Mutating a nanobody against a Theileria mitochondrial protein

The target was the mitochondrial distribution and morphology family 35/apoptosis protein from Theileria.

Target sequence: MGSREKESGDSTSKSGENCKHLKDLYDQCFNNWFKHDFLKGNFNDKCKLKLKDYRACLVEFFEKKGNQKLVDMIKKFD

Starting nanobody, numbered sequentially along the chain: QVQLVESGGGLAQAGGSLRLSCAASGRTFGIIIMAWFRQPPGKEREFVAAGLSFTGLTYYADSVKGRFTISRDNAKNTVYLQMNSLKPEDTAVYYCAAFAPSPGGSSRLSRYWGQGTQVTVSS

The predicted pose of the binder on its target:
Amino acid sequence: MGSREKESGDSTSKSGENCKHLKDLYDQCFNNWFKHDFLKGNFNDKCKLKLKDYRACLVEFFEKKGNQKLVDMIKKFD
Amino acid sequence: QVQLVESGGGLAQAGGSLRLSCAASGRTFGIIIMAWFRQPPGKEREFVAAGLSFTGLTYYADSVKGRFTISRDNAKNTVYLQMNSLKPEDTAVYYCAAFAPSPGGSSRLSRYWGQGTQVTVSS
């Protein structure tokens, strides 16, 4: 077993490591909704609240890191 | 309100490649999904590829998996469709689409379409 653990975590794509569970919940909801609704022309977003929860977590994470530019950009999504 | 402008279409040989671009302007921060659809001659418009703005998930129609790649440059508000190993059946008008929250808090996404760009693949 080498030291390969370092390569499995890309920290730039994981700024929300503390938010991973919310991202996973949103992605799971979206995968299901995409296959059963979006592709059939139904654009009623059943995952809206899960996305809102994930964005809120990202805002909190970047506020703690002092990255106000990114926080402001995420908040404009609302 | 979002405006979308496609470019990069044209004529290709079977087995060749093309790269489509879709530049978005207006209220682009609200876009949840950027997608490509296509309309082959005499057929209904069909899904090709989509990308989520926040999570980076991508989706592809089975007919294009492994050959087409959707990507995004957030600094330019542009989404790309790299089309490799082109086949004559890929001939279509390709449309960029954006899906964003509707005003008023509804869960129904508003849809925005570009003008389309013609891709023709000769055998």

All structures and effects here come from comparing computer predictions, and none was measured.

The first variant changed the nanobody from F to Y at position 29, G to S at 30, I to L at 33 and F to Y at 99. The modelled interaction got stronger. In CDR1, Y29 still lay against target K76 and S30 only grazed F77, while L33 kept target F30 and F38 and traded W33 for F34. In CDR3, Y99 retained target F38 and F43, and nanobody R108 gained contact with F43. A better fit to this aromatic surface may explain the gain, though no single mutation can be credited. This became the parent, the best design so far, on which variants were built until another beat it.

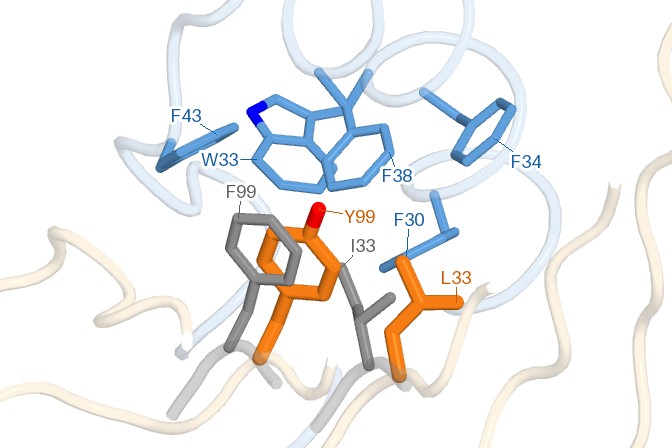
I to L at 33 and F to Y at 99 near target F30, F34, F38 and F43, with old side chains gray, new ones orange and target residues blue. Dashes in these pictures mark polar contacts in a single prediction; the text counts only contacts that most of the models share.

Next came T to N at position 55, L to W at 57, Y to H at 99 and R to T at 111. Predicted binding weakened greatly, and no reliable pose emerged. In the parent's CDR2, T55 nestled against target K23, Y26, D27 and Y54 and hydrogen-bonded to D27, which L57 also touched. Tryptophan may have crowded that spot, but the other mutations also altered interface residues.

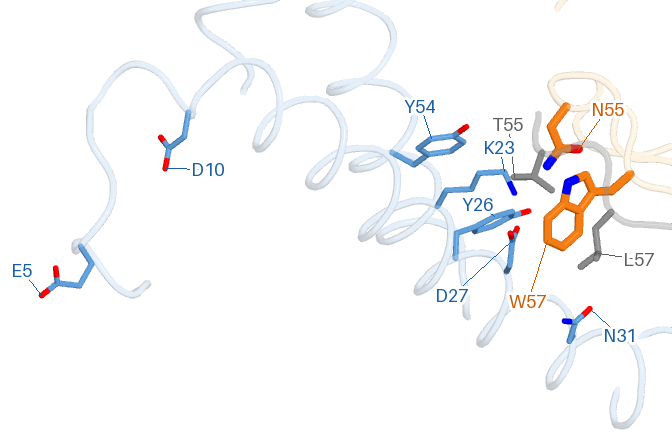
T to N at 55 and L to W at 57 near target K23, Y26 and D27.

Y to N at position 29, G to Y at 56, T to F at 58 and S to Y at 107 were strongly disfavored by the calculation. Y107 kept its backbone bond to target D45 and added packing on K48 and L49. However, N29 barely reached target K76, and the rings at 56 and 58 found no steady partner. Nanobody T55 also lost target D27, and G105 its backbone bond to K48, suggesting that the added bulk disturbed neighboring contacts.

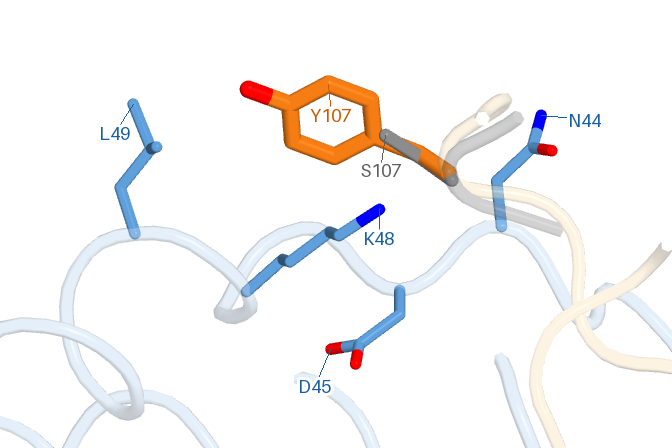
S to Y at 107 beside target D45, K48 and L49.

With Y to I at position 29, L to H at 57, Y to R at 59 and G to A at 105, the modelled interaction got weaker. I29 added target F77 as nanobody I32 lost it, and H57 gained a hydrogen bond to target N31. R59 preserved tyrosine's bond to N31, but lost target F30 and brought positive charge near K35, a plausible penalty. A105 gave up the backbone bond to target K48.

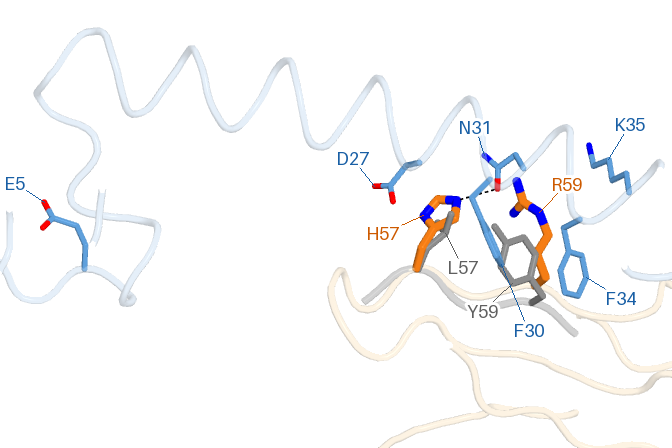
Y to R at 59 and L to H at 57 near target D27, N31, F34 and K35.

L to F at position 33 with T to S at 55 left predicted binding about the same. F33 added target W33 to its aromatic partners, while S55 kept the hydrogen bond to target D27 but lost threonine's packing. The effects may have cancelled, or both may have been small. The parent stayed.

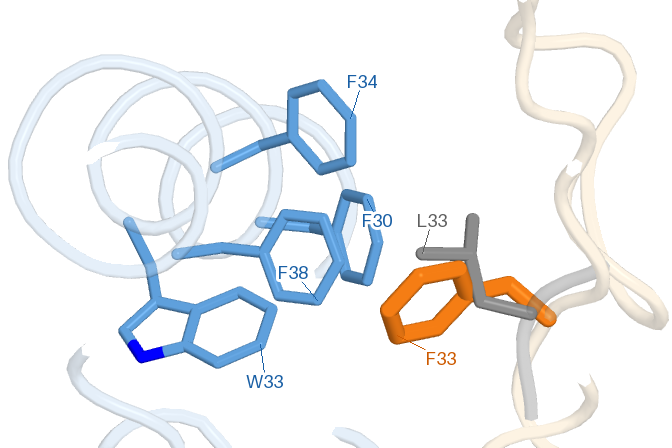
L to F at 33 among target F30, W33, F34 and F38.

Y to W at position 29, L to I at 52, T to K at 55 and R to Y at 108 were predicted to diminish binding sharply. The model could not place this variant confidently. Parent L52 had rested on target Y26 and F30, where branching closer to the backbone might fit poorly. Lysine at 55 also replaced a compact hydroxyl-bearing residue with a long, positive one near target K23.

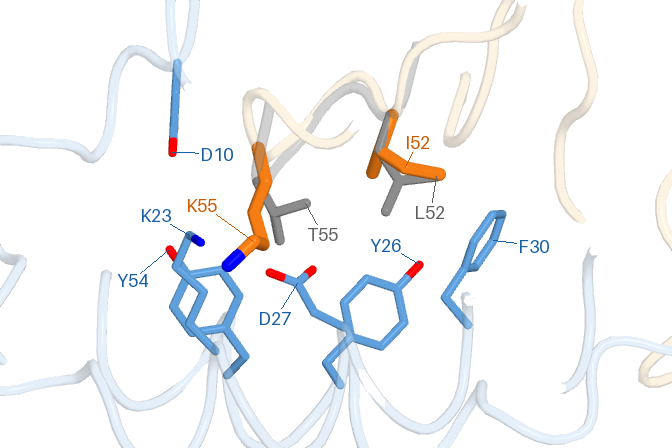
T to K at 55 and L to I at 52, overlaid on the parent's pose near target K23, Y26, D27 and F30.

Y to S at position 59 and L to H at 109 made the modelled interaction much weaker, with no dependable pose. Y59 had covered target F30 and F34 while hydrogen-bonding to N31, and serine is probably too short to do both. L109 in CDR3 had packed against target D45 and bonded backbone to backbone with F43, so either mutation could have mattered.

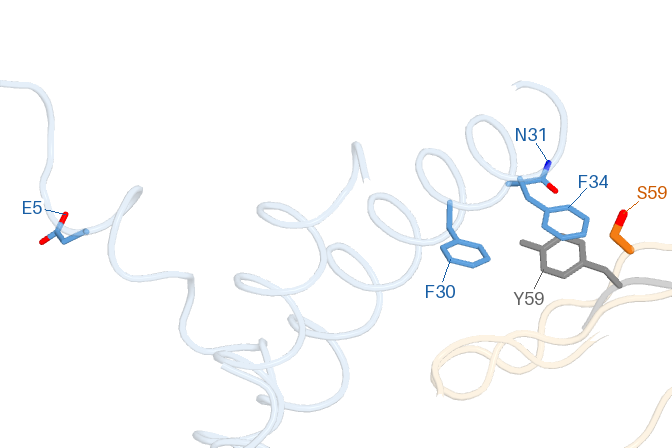
Y to S at 59 beside target F30, N31 and F34.

The calculation strongly disfavored T to K at position 55 with L to T at 109. The binding geometry was again unresolved. Lysine might seem a good partner for target D27, but its length may not suit the space threonine filled. Shortening L109 could also have cost packing on target D45.

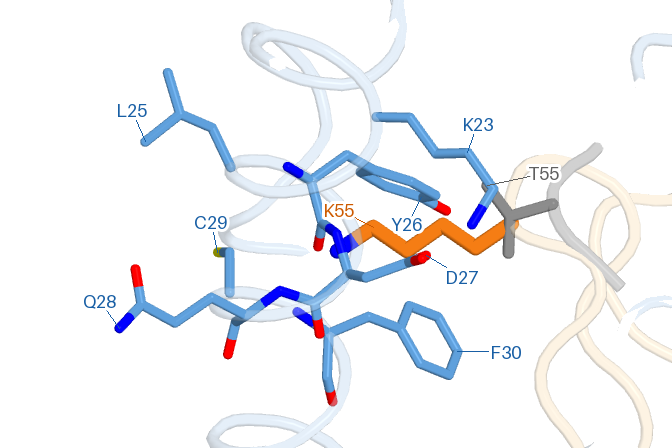
T to K at 55, superimposed on the parent's pose near target K23, Y26 and D27.

I to V at position 32 and R to Q at 108 made no appreciable difference to predicted binding. The smaller V32 kept target F77 but lost L51, and Q108 touched target N44 instead of F43. These shifts appeared tolerable, but were not carried forward.

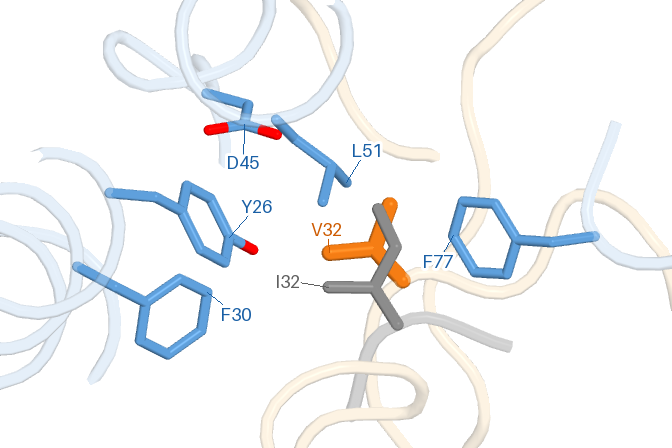
I to V at 32 near target L51 and F77.

After R to K at position 27 and Y to G at 59, predicted binding fell steeply and no trustworthy complex formed. Nanobody R27 had no steady target contact. The likelier cause was therefore glycine, which removed both the ring lying on target F30 and F34 and the hydrogen bond to N31.

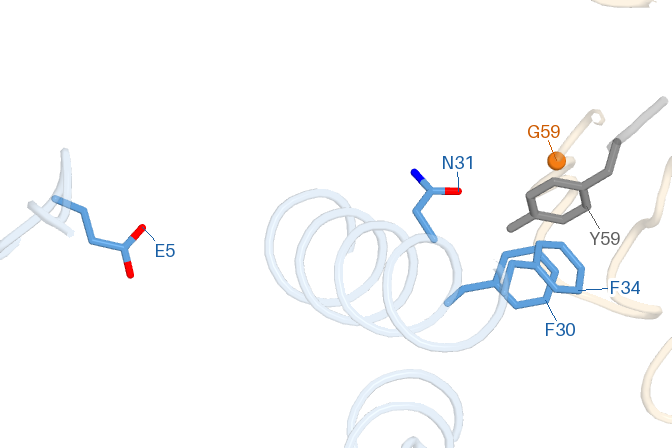
Y to G at 59 beside target F30, N31 and F34.

G to A at position 56 with R to Q at 108 was predicted to boost binding. G56 had only brushed target D10, A56 had no steady partner, and Q108 lay on target F43 as arginine had, so the contacts don't explain the gain. Alanine might have steadied CDR2, but it was never tested alone. Both mutations went into the new parent.

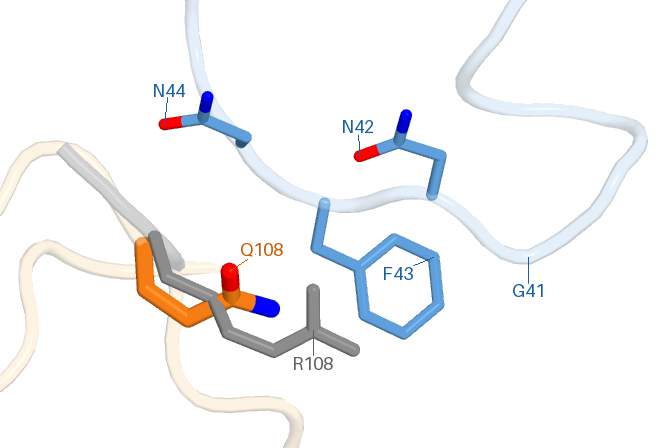
R to Q at 108 beside target F43 and N44.

Y to N at position 29, I to M at 32, Y to P at 59 and S to D at 107 were predicted to weaken binding. N29 still touched target K76, D107 gained a salt bridge to K48, and nanobody F54 picked up I74. But M32 left target L51 and F77 for W33, and P59 retained only F34. Nanobody L33, T55 and P101 also lost packing on target F30, D27 and F77, respectively. The losses apparently outweighed the gains.

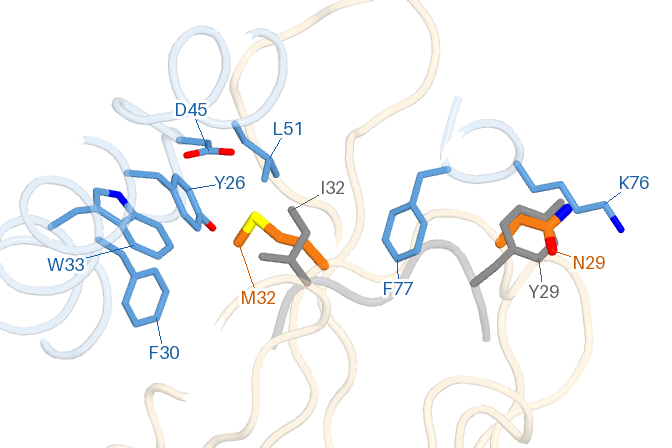
I to M at 32 and Y to N at 29 near target W33, L51, K76 and F77.

T to Q at position 55 and Y to L at 59 left the modelled interaction far weaker, without a credible pose. Both hydrogen-bonding sites in CDR2 were altered. Glutamine may be too long for the niche at target D27, and leucine's side chain cannot bond to target N31.

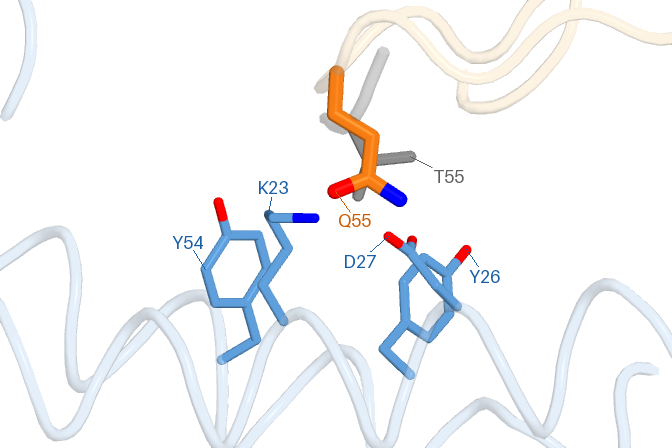
T to Q at 55, overlaid on the parent's pose near target K23, Y26, D27 and Y54.

L to M at position 52, T to K at 55, P to I at 101 and Q to D at 108 were heavily disfavored in the calculation. No pose was reliable enough to interpret. Lysine at 55 was again a suspect, but parent L52, P101 and Q108 had all rested on target aromatics, which could equally have been disturbed.

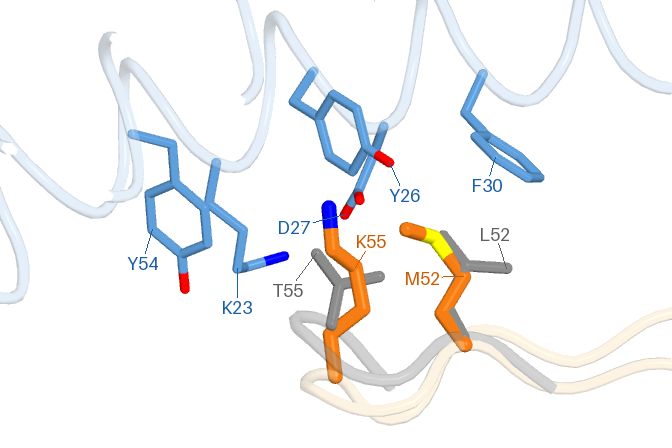
T to K at 55 and L to M at 52, placed on the parent's pose near target Y26, D27 and F30.

F to Q at position 54, L to A at 57, S to E at 107 and R to F at 111 were predicted to weaken binding severely. The nanobody's placement was uncertain. F54 had packed against target L51, R55 and F77, a largely greasy surface that glutamine would probably cover poorly. Any attraction between E107 and target K48 did not rescue the combination.

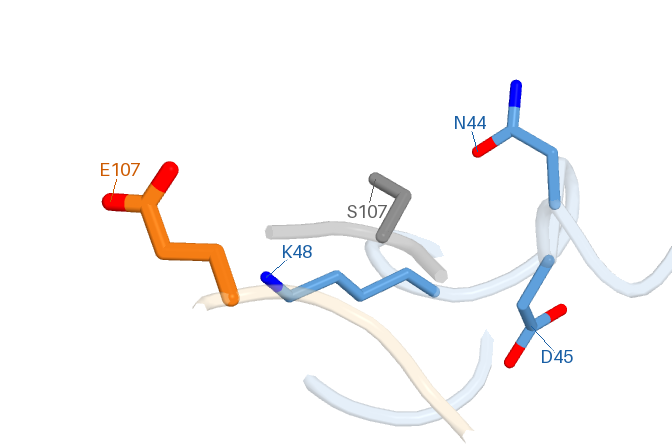
S to E at 107, overlaid on the parent's pose near target D45 and K48.

With S to T at position 53 and S to G at 106, the modelled interaction was essentially unchanged. Neither residue at 53 held a steady contact, and G106 kept the bond to target K48, which runs through the backbone. Nanobody G105 lost its own bond to K48, and I32 lost target L51, at little apparent cost. The parent was retained.

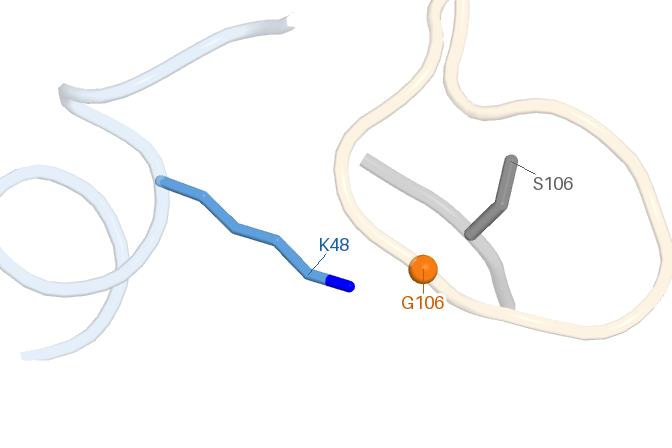
S to G at 106 beside target K48.

S to P at position 30, L to V at 52, Y to Q at 59 and L to K at 109 greatly diminished predicted binding. No convincing pose remained. Glutamine can hydrogen-bond but lacks tyrosine's ring for target F30 and F34. Valine may also have fallen short of target Y26, and K109 put a charge where leucine had touched target W33.

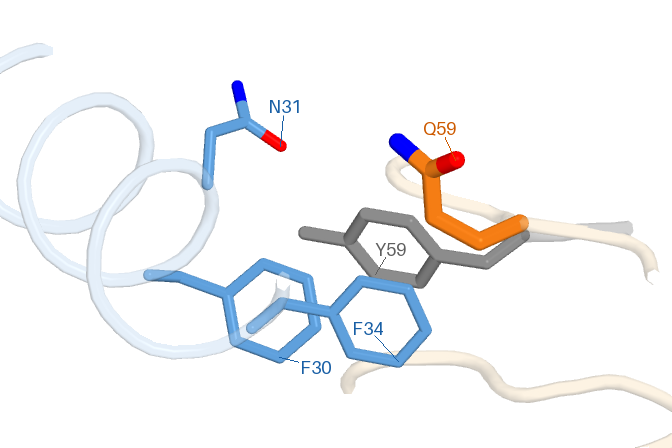
Y to Q at 59 beside target F30, N31 and F34.

F to Y at position 54, T to K at 55, L to N at 57 and P to A at 101 made the modelled interaction much weaker, with no well-defined complex. Parent F54 and P101 had both touched target F77, and T55 and L57 had met D27. Every variant with K55 fared this way, although it never appeared alone.

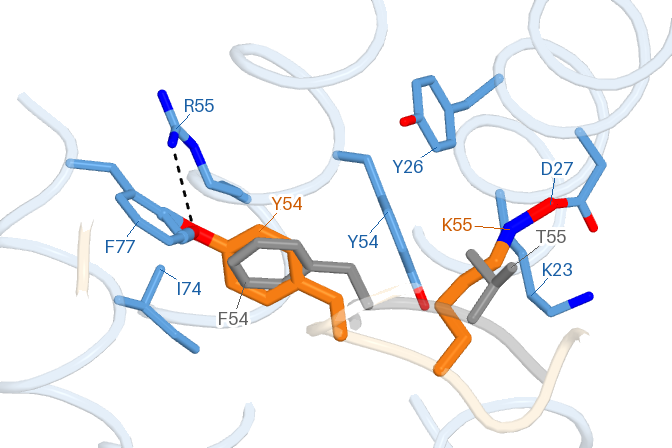
F to Y at 54 and T to K at 55 near target Y26, D27, R55 and F77.

The best design overall carried Y29, S30, L33, A56, Y99 and Q108. It was predicted to bind much more strongly than the start, with moderate confidence in its interface.

Final sequence: QVQLVESGGGLAQAGGSLRLSCAASGRTYSIILMAWFRQPPGKEREFVAAGLSFTALTYYADSVKGRFTISRDNAKNTVYLQMNSLKPEDTAVYYCAAYAPSPGGSSQLSRYWGQGTQVTVSS

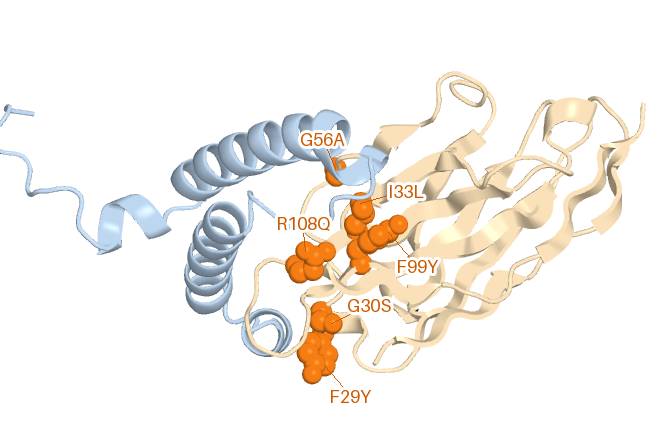
The final complex, with the target pale blue, the nanobody pale orange and side chains that differ from the start as orange spheres.

The predictions favored covering the target's aromatic surface with hydrophobic side chains: nanobody L33 on F30 and F38, framework F47 and A50 on F34, L52 on Y26 and F30, Y99 on F38 and F43, and I32 and F54 on L51 and F77. They favored a small hydroxyl-bearing residue at 55 for target D27, and tyrosine at 59, which combines ring packing with a bond to target N31. CDR3 positions 105 to 107 and 109 supplied backbone bonds to target K48, D45 and F43, with leucine preferred at 109.

The calculations argued against long side chains at 55, replacing Y59, and adding contacts at the expense of existing ones. Because mutations always came in groups, these single-position preferences remain inferences.